The target is the bacterial ribosomal silencing factor RsfS.

Target sequence: MQAKQQALLCASYALDKKAFDVRLLDVTGKSSLTDFLLIVSGGSDRQVGAIAESIELGMKKEHDVMPLAVEGKQEGRWVLLDYGDVMVHVFQQAVRQYYDLEGLWTEAPEVPIEEIEGA

Starting minibinder sequence: SEEERIEEKFRDLKAKFKIIMYLLNRLEALTDDEEKLERIAELKELAKEYFAEAERVKEEDPENFMEVGDVVQRKLKKLFIEIKALQ

Here is the predicted structure of the unmutated complex.
């Protein structure tokens, strides 16, 4: 499965649980860790957990893809799902505003919202 | 309550610490560059030191935790910026 396609699927599962402020950044050639950064928000710790779980279960059940690691799930404030070529960051919204992760990657092309919601 | 605010802030710091350590371990596995490896090791020690201070203050001096926690949070944010630079 190509990295962008995998990222769009992760975004779709996040949207199924009402994730908001969804952004997908193409960091190919700009990061040694991954090719795409998917950044999404939940309004509460519980919703952050539900979003992360929706991504994990959807990818496993429908595509037989499991993450290399999941960090921060216990805390429900900032969850990292590492799929190798895609890294998914699920933030509680207040935590996201403080770190401004996407502000660190202003040079990275962003996948238009139409592709994300149309997937 | 103040106790709830302390627990919430601590959970934020813990999640960030775990993610920083994970990303540093990922970067460490990807490189043979001795200077980069030395910097990664240094950043890992700083992250541990910063989080350990938050843990200590939470347990031993909770009246000051919110202030110390804010300082630790800013230090961990700087580490995250350094991690981006190593990518």
């Amino acid at each position: 499965m190509q990295a962008k396609q995998q990222a769009l699927l992760c975004a779709s599962y996040a949207l199924d649980k009402k994730a908001f402020d969804v952004r997908l950044l193409d960091v190919t050639g700009k990061s040694s860790l991954t090719d795409f950064l998917l950044i999404v928000s939940g309004g509460s710790d519980r919703q952050v957990g539900a979003i992360a779980e929706s991504i994990e279960l959807g990818m496993k059940k429908e595509h037989d893809v499991m993450p290399l690691a999941v960090e921060g799930k216990q805390e429900g404030r900032w969850v990292l799902l590492d799929y190798g070529d895609v890294m998914v960051h699920v933030f509680q919204q207040a935590v996201r505003q403080y770190y401004d992760l996407e502000g660190l990657w202003t040079e990275a092309p962003e996948v238009p919202i139409e592709e994300i919601e149309g997937a | 309550s103040e106790e709830e605010r302390i627990e919430e802030k601590f959970r934020d710091l813990k999640a960030k610490f775990k993610i920083i350590m994970y990303l540093l371990n990922r970067l460490e596995a990807l490189t043979d560059d001795e200077e980069k490896l030395e910097r990664i090791a240094e950043l890992k020690e700083l992250a541990k030191e910063y989080f350990a201070e938050a843990e200590r203050v939470k347990e031993e001096d909770p009246e000051n935790f919110m202030e110390v926690g804010d300082v630790v949070q800013r230090k961990l944010k700087k580490l995250f910026i350094e991690i981006k630079a190593l990518q």

All structures and binding changes described here are computed predictions, not laboratory measurements.

## Step 1: Tyr22Phe

Tyr22Phe, in the binder's first helix, is predicted to impair binding severely. The tyrosine lies against target Ala69, Glu71, Leu80 and Asp82, and forms a hydrogen bond with Asp82. Phenylalanine keeps the same neighbours but lacks the hydroxyl needed for that bond. The likely cost is an acidic group left beside a nonpolar ring, deprived of a polar partner. The starting design remains the running best.

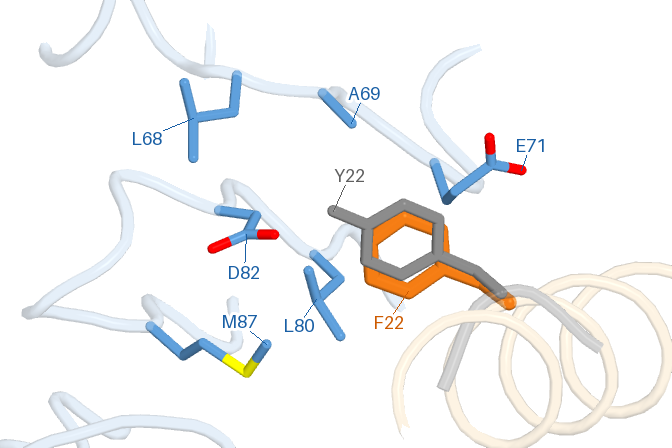
Tyr22Phe, with the old side chain in gray, the new one in orange and target residues, including Ala69, Glu71, Leu80 and Asp82, in blue. Here and below, any dashes link polar atoms that lie close in one sampled model; the text counts only contacts that most of the models share.

## Step 2: Phe80Leu

In the third helix, Phe80Leu is predicted to improve binding. Phenylalanine contacts a hydrophobic patch formed by target Trp78, Leu101 and Leu104. Leucine keeps Trp78 and trades the two target leucines for Tyr99, while binder Leu23 loses touch with target Leu80. The contacts alone do not explain the gain, though a smaller hydrophobic side chain may settle more easily against the target's rings. The substitution is carried forward.

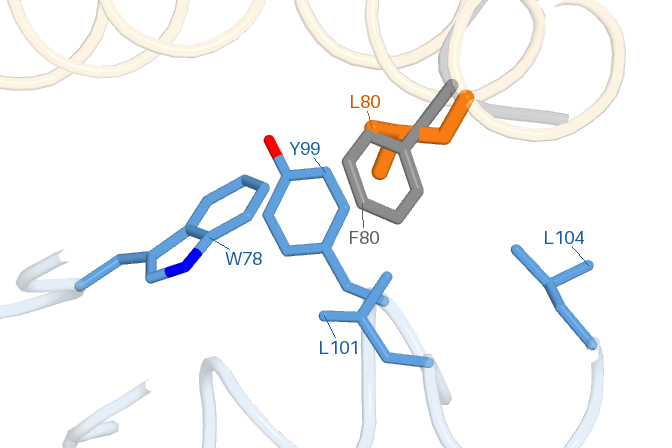
Phe80Leu beside target Trp78, Tyr99, Leu101 and Leu104.

## Step 3: Gln87Leu

Changing the binder's last residue with Gln87Leu is predicted to diminish binding sharply. Both side chains rest against target Ser31, Leu33 and Trp105, and a backbone hydrogen bond to target Ser32 survives. Leucine, however, cannot reproduce glutamine's hydrogen bond to Ser31, which suggests that this target loop needs a polar partner. Elsewhere, binder Leu80 loses its contact with target Tyr99. Gln87 stays.

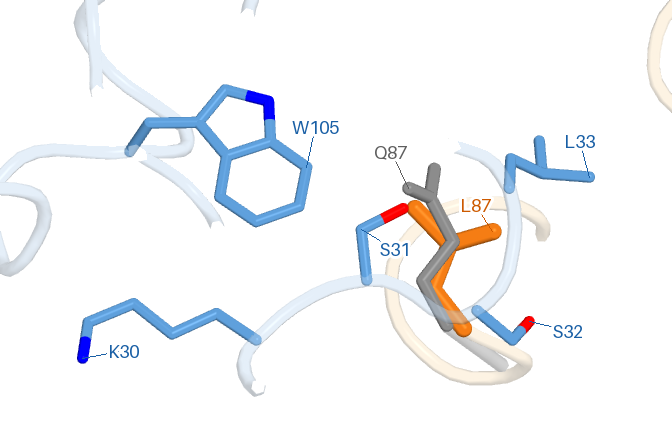
Gln87Leu with target Ser31, Ser32, Leu33 and Trp105.

## Step 4: Leu76Phe

Leu76Phe, in the third helix, is predicted to boost binding. Leucine makes no consistent contact with the target, and the larger phenylalanine only grazes target Tyr99. Meanwhile, the salt bridge from binder Asp12 to target Arg77 drops out, as does the packing of binder Arg26 against target Leu33. These changes offer no clear explanation, although the ring might fill space at the edge of the interface. Phe76 joins Leu80 in the running best.

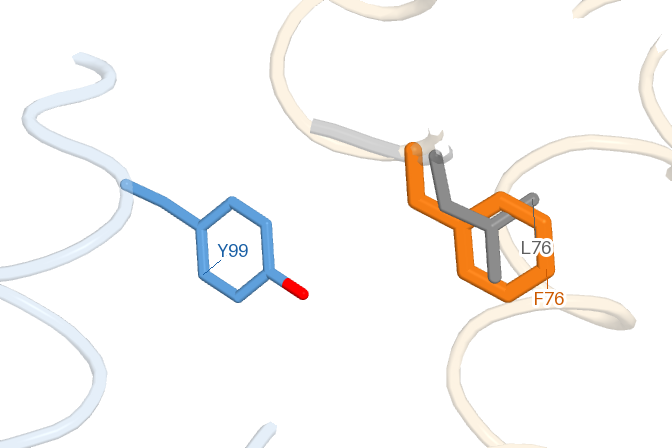
Leu76Phe near target Tyr99.

## Step 5: Lys16Ala

Shortening a first-helix side chain with Lys16Ala is predicted to improve binding. Lysine sits against target Trp78 and Tyr99, and alanine reaches both with just a methyl group. Nearby, binder Arg11 gains a salt bridge to target Asp45 and a hydrogen bond to the backbone of target Glu75, although binder Glu8 also approaches the like-charged Asp45.

Lysine is bulky and costly to shield from water, so removing it plausibly lets the helix sit better on this aromatic surface. Ala16 is carried forward with Phe76 and Leu80.

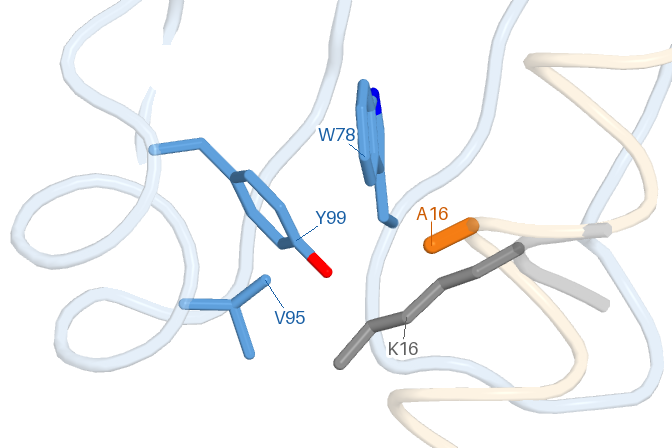
Lys16Ala facing target Trp78, Val95 and Tyr99.

## Step 6: Ile81Met

Ile81Met is predicted to leave binding about the same. From the third helix, isoleucine only brushes target Leu104, whereas the longer methionine makes fuller contact. That extra packing may be too small to matter, or may be offset by the cost of ordering a flexible side chain. The running best keeps Ile81.

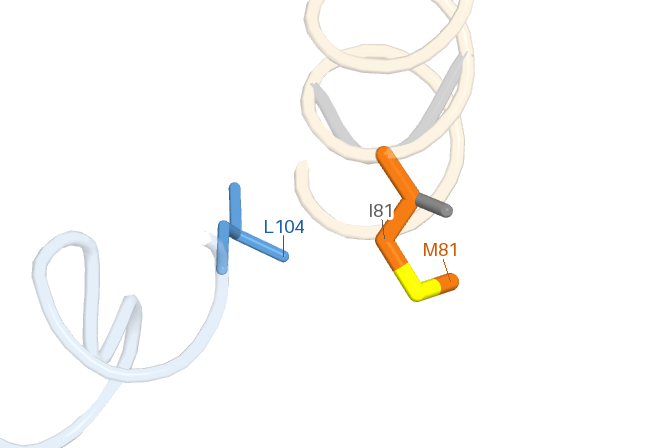
Ile81Met next to target Leu104.

## Step 7: Ile19Tyr

Midway along the first helix, Ile19Tyr is predicted to impair binding. Isoleucine nestles against Trp78 and Leu80 on a target strand. Tyrosine keeps both and extends to target His89, but the binder's own Leu80 loses contact with target Trp78. The larger ring probably crowds a patch that isoleucine already fills well, gaining a neighbour at the expense of nearby packing. Ile19 is retained.

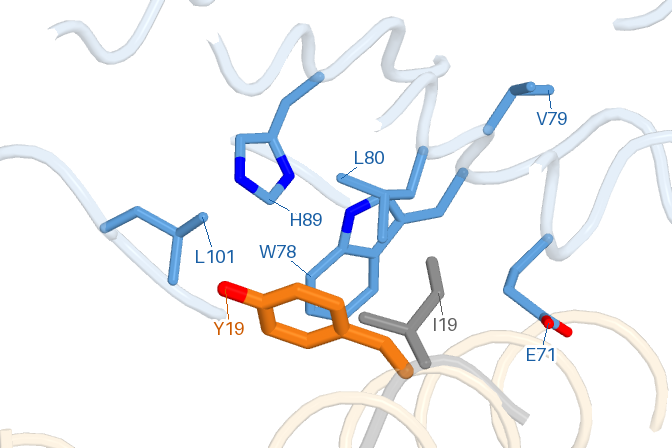
Ile19Tyr among target residues including Trp78, Leu80 and His89.

## Step 8: Glu53Asp

Predicted binding holds steady with Glu53Asp. This position is in the second helix, and neither residue makes lasting contact with the target. Shortening the side chain while preserving its charge appears to matter little away from the interface. The substitution is not kept.

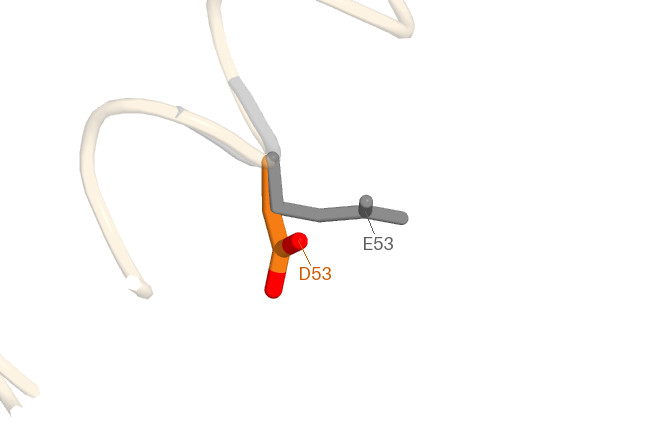
Glu53Asp, with no target residue close enough to be shown.

## Step 9: Lys18Glu

The charge reversal Lys18Glu, in the first helix, is predicted to have little effect on binding. Lysine forms a salt bridge with target Glu75. Glutamate gives this up and sits near the negative charges of target Glu71 and Glu75, but it also finds a hydrogen bond to the backbone of target Gly72. In addition, binder Lys14 takes over the bridge to Glu75, so gains and losses may cancel. Lys18 stays.

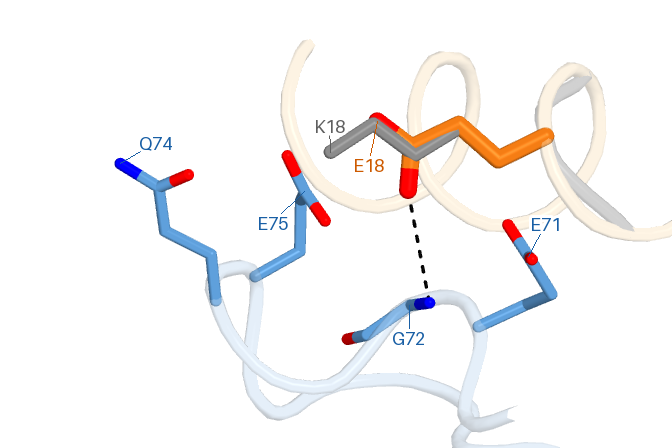
Lys18Glu alongside target Glu71, Gly72, Gln74 and Glu75.

## Step 10: Gln87Glu

Back at the binder's C-terminus, Gln87Glu is predicted neither to boost nor to diminish binding appreciably. Glutamate preserves the hydrogen bond to target Ser31, the backbone bonding to Ser32 and the packing against Leu33 and Trp105. Set beside the leucine in step 3, this suggests that hydrogen bonding matters more here than whether the side chain is neutral or acidic. The running best retains glutamine.

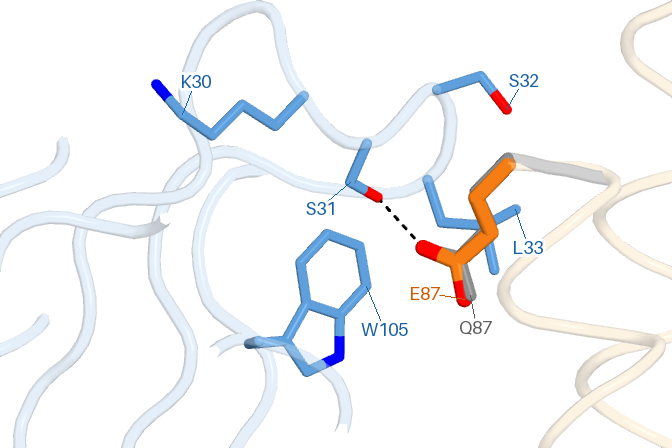
Gln87Glu with target Ser31, Ser32, Leu33 and Trp105.

## Step 11: Asp12Arg

Asp12Arg, in the first helix, leaves predicted binding essentially unchanged. Aspartate forms a salt bridge with target Arg77. Arginine cannot, but it still lies against Arg77 and also reaches target Val95. Binder Arg11 loses its bridge to target Asp45, while binder Glu8 is relieved of its unfavorable proximity to the same residue. The charge pair at position 12 therefore seems dispensable, but with no gain from replacing it, Asp12 remains.

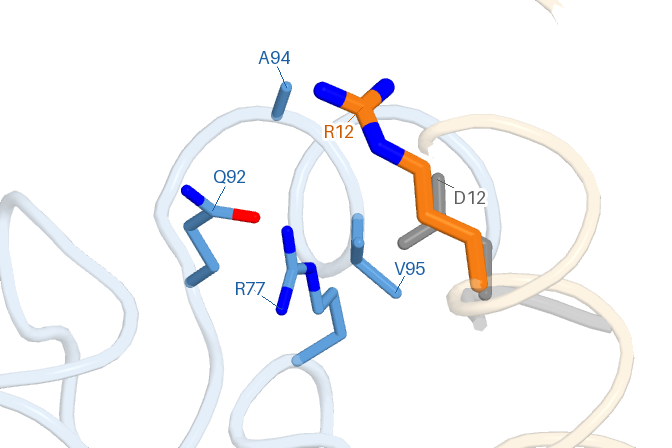
Asp12Arg near target Arg77, Gln92, Ala94 and Val95.

## Step 12: Leu30Gln

At the far end of the first helix, Leu30Gln is predicted to make little difference to binding. Leucine leans on target Ser32 and Leu33. Glutamine lets go of Leu33 and instead forms hydrogen bonds with the side chain and backbone of Ser32. The salt bridge between binder Lys84 and target Glu107 also disappears. The new polar contacts seem roughly to repay those losses, and Leu30 is kept.

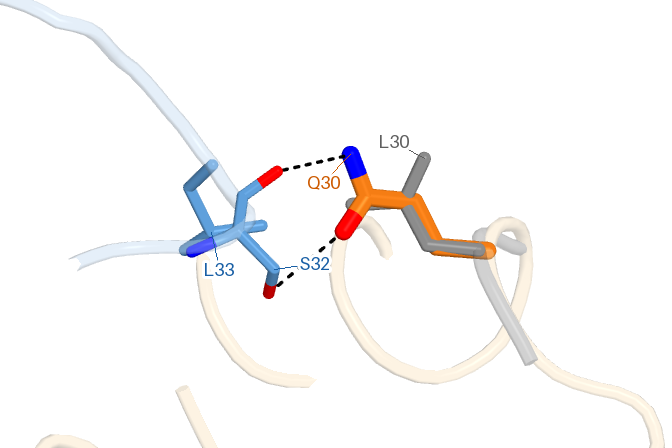
Leu30Gln beside target Ser32 and Leu33.

## Step 13: Lys84Trp

With Lys84Trp, late in the third helix, binding is predicted to stay about level. Lysine contacts target Leu104 and Trp105, hydrogen-bonds to the Leu104 backbone and pairs with target Glu107. Tryptophan, which also combines a nonpolar surface with a hydrogen bond donor, keeps everything except the salt bridge. That bridge may contribute little, or the broad ring may compensate for it. The running best is unchanged.

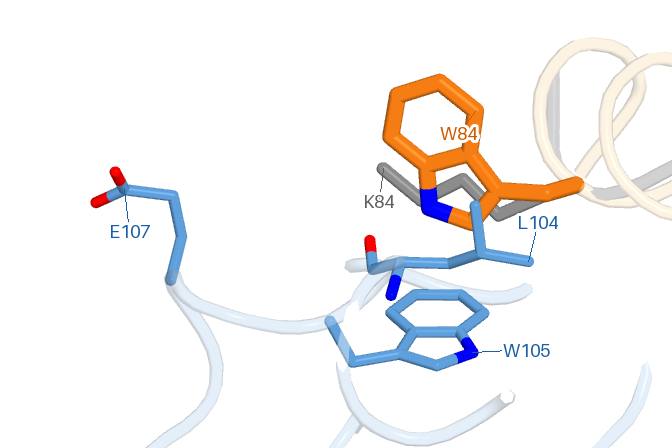
Lys84Trp with target Leu104, Trp105 and Glu107.

## Step 14: Ile83Val

Ile83Val is predicted to be neutral for binding. Although the third helix carries several interface residues, neither isoleucine nor valine engages the target consistently from this position. Trimming one carbon from a branched hydrophobic side chain apparently disturbs little. Ile83 stays.

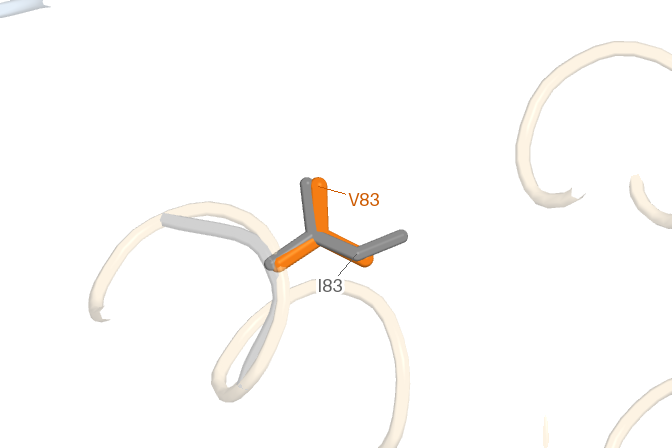
Ile83Val, with no target residue near enough to appear.

## Step 15: Leu80Pro

Leu80Pro in the binder is predicted to leave binding much as it is. Leucine touches target Trp78 and Tyr99, whereas proline touches target Leu101. Binder Ile19 and Leu23 pick up contacts on the target's strands, which may offset the loss of Ala16's contact with target Tyr99 and of a backbone hydrogen bond between binder Gln87 and target Ser32. Proline usually strains a helix, so this tolerance should be generalized with caution. The substitution is not carried forward.

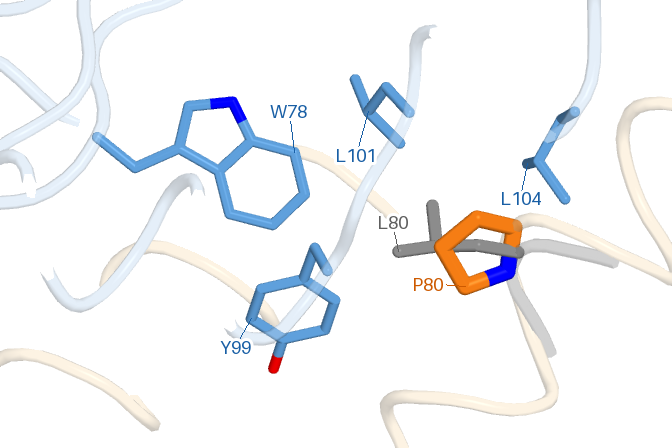
Leu80Pro beside target Trp78, Tyr99, Leu101 and Leu104.

## Step 16: Gln73Met

Gln73Met, in the third helix, brings no clear change in predicted binding. Glutamine and methionine are similar in length, and both lie against target Tyr98 and Tyr99. Covering these rings seems to depend more on reach than on polarity. Gln73 is retained.

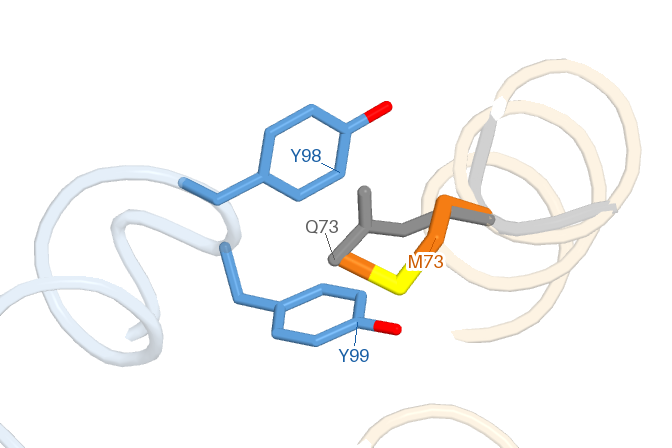
Gln73Met against target Tyr98 and Tyr99.

## The overall best design

The best design is Lys16Ala/Leu76Phe/Phe80Leu, reached at step 5. Together, these substitutions are predicted to improve binding greatly over the start.

Final sequence: SEEERIEEKFRDLKAAFKIIMYLLNRLEALTDDEEKLERIAELKELAKEYFAEAERVKEEDPENFMEVGDVVQRKFKKLLIEIKALQ

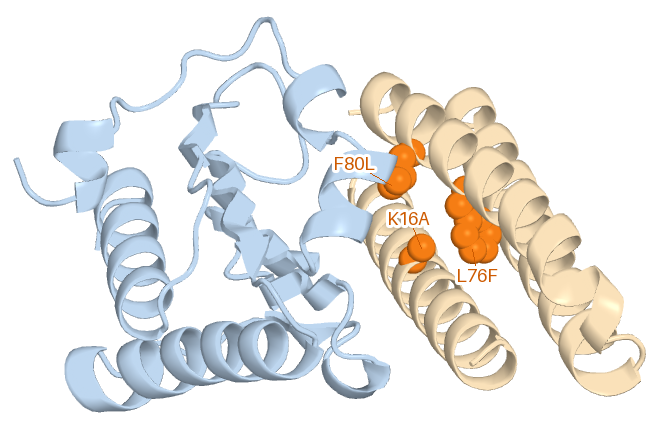
The whole final complex, with the target in pale blue, the binder in pale orange and the side chains of Lys16Ala/Leu76Phe/Phe80Leu as orange spheres.

## What RsfS wants from a binder

The predictions favor a binder whose first and third helices cover the hydrophobic surface around target Trp78, Leu80 and Tyr99 with modestly sized side chains: alanine at binder position 16, isoleucine at 19 and leucine at 80. A larger residue fares worse at each. Extra bulk is favored at position 76, where phenylalanine just reaches the target.

Two polar contacts appear especially valuable. Binder position 22 favors tyrosine, whose hydroxyl bonds to target Asp82, and position 87 favors glutamine or glutamate, either of which bonds to target Ser31. Binder Arg26 also pairs with target Asp82, and binder Lys77 lies across target Tyr98 and Tyr99, although neither is varied here.

The salt bridges from binder positions 12, 18 and 84 are individually replaceable, and positions 30 and 73 accept both the polar and nonpolar residues tried. What the predictions argue against is crowding the central hydrophobic patch, placing a lysine at position 16, or removing the hydrogen-bonding groups at positions 22 and 87.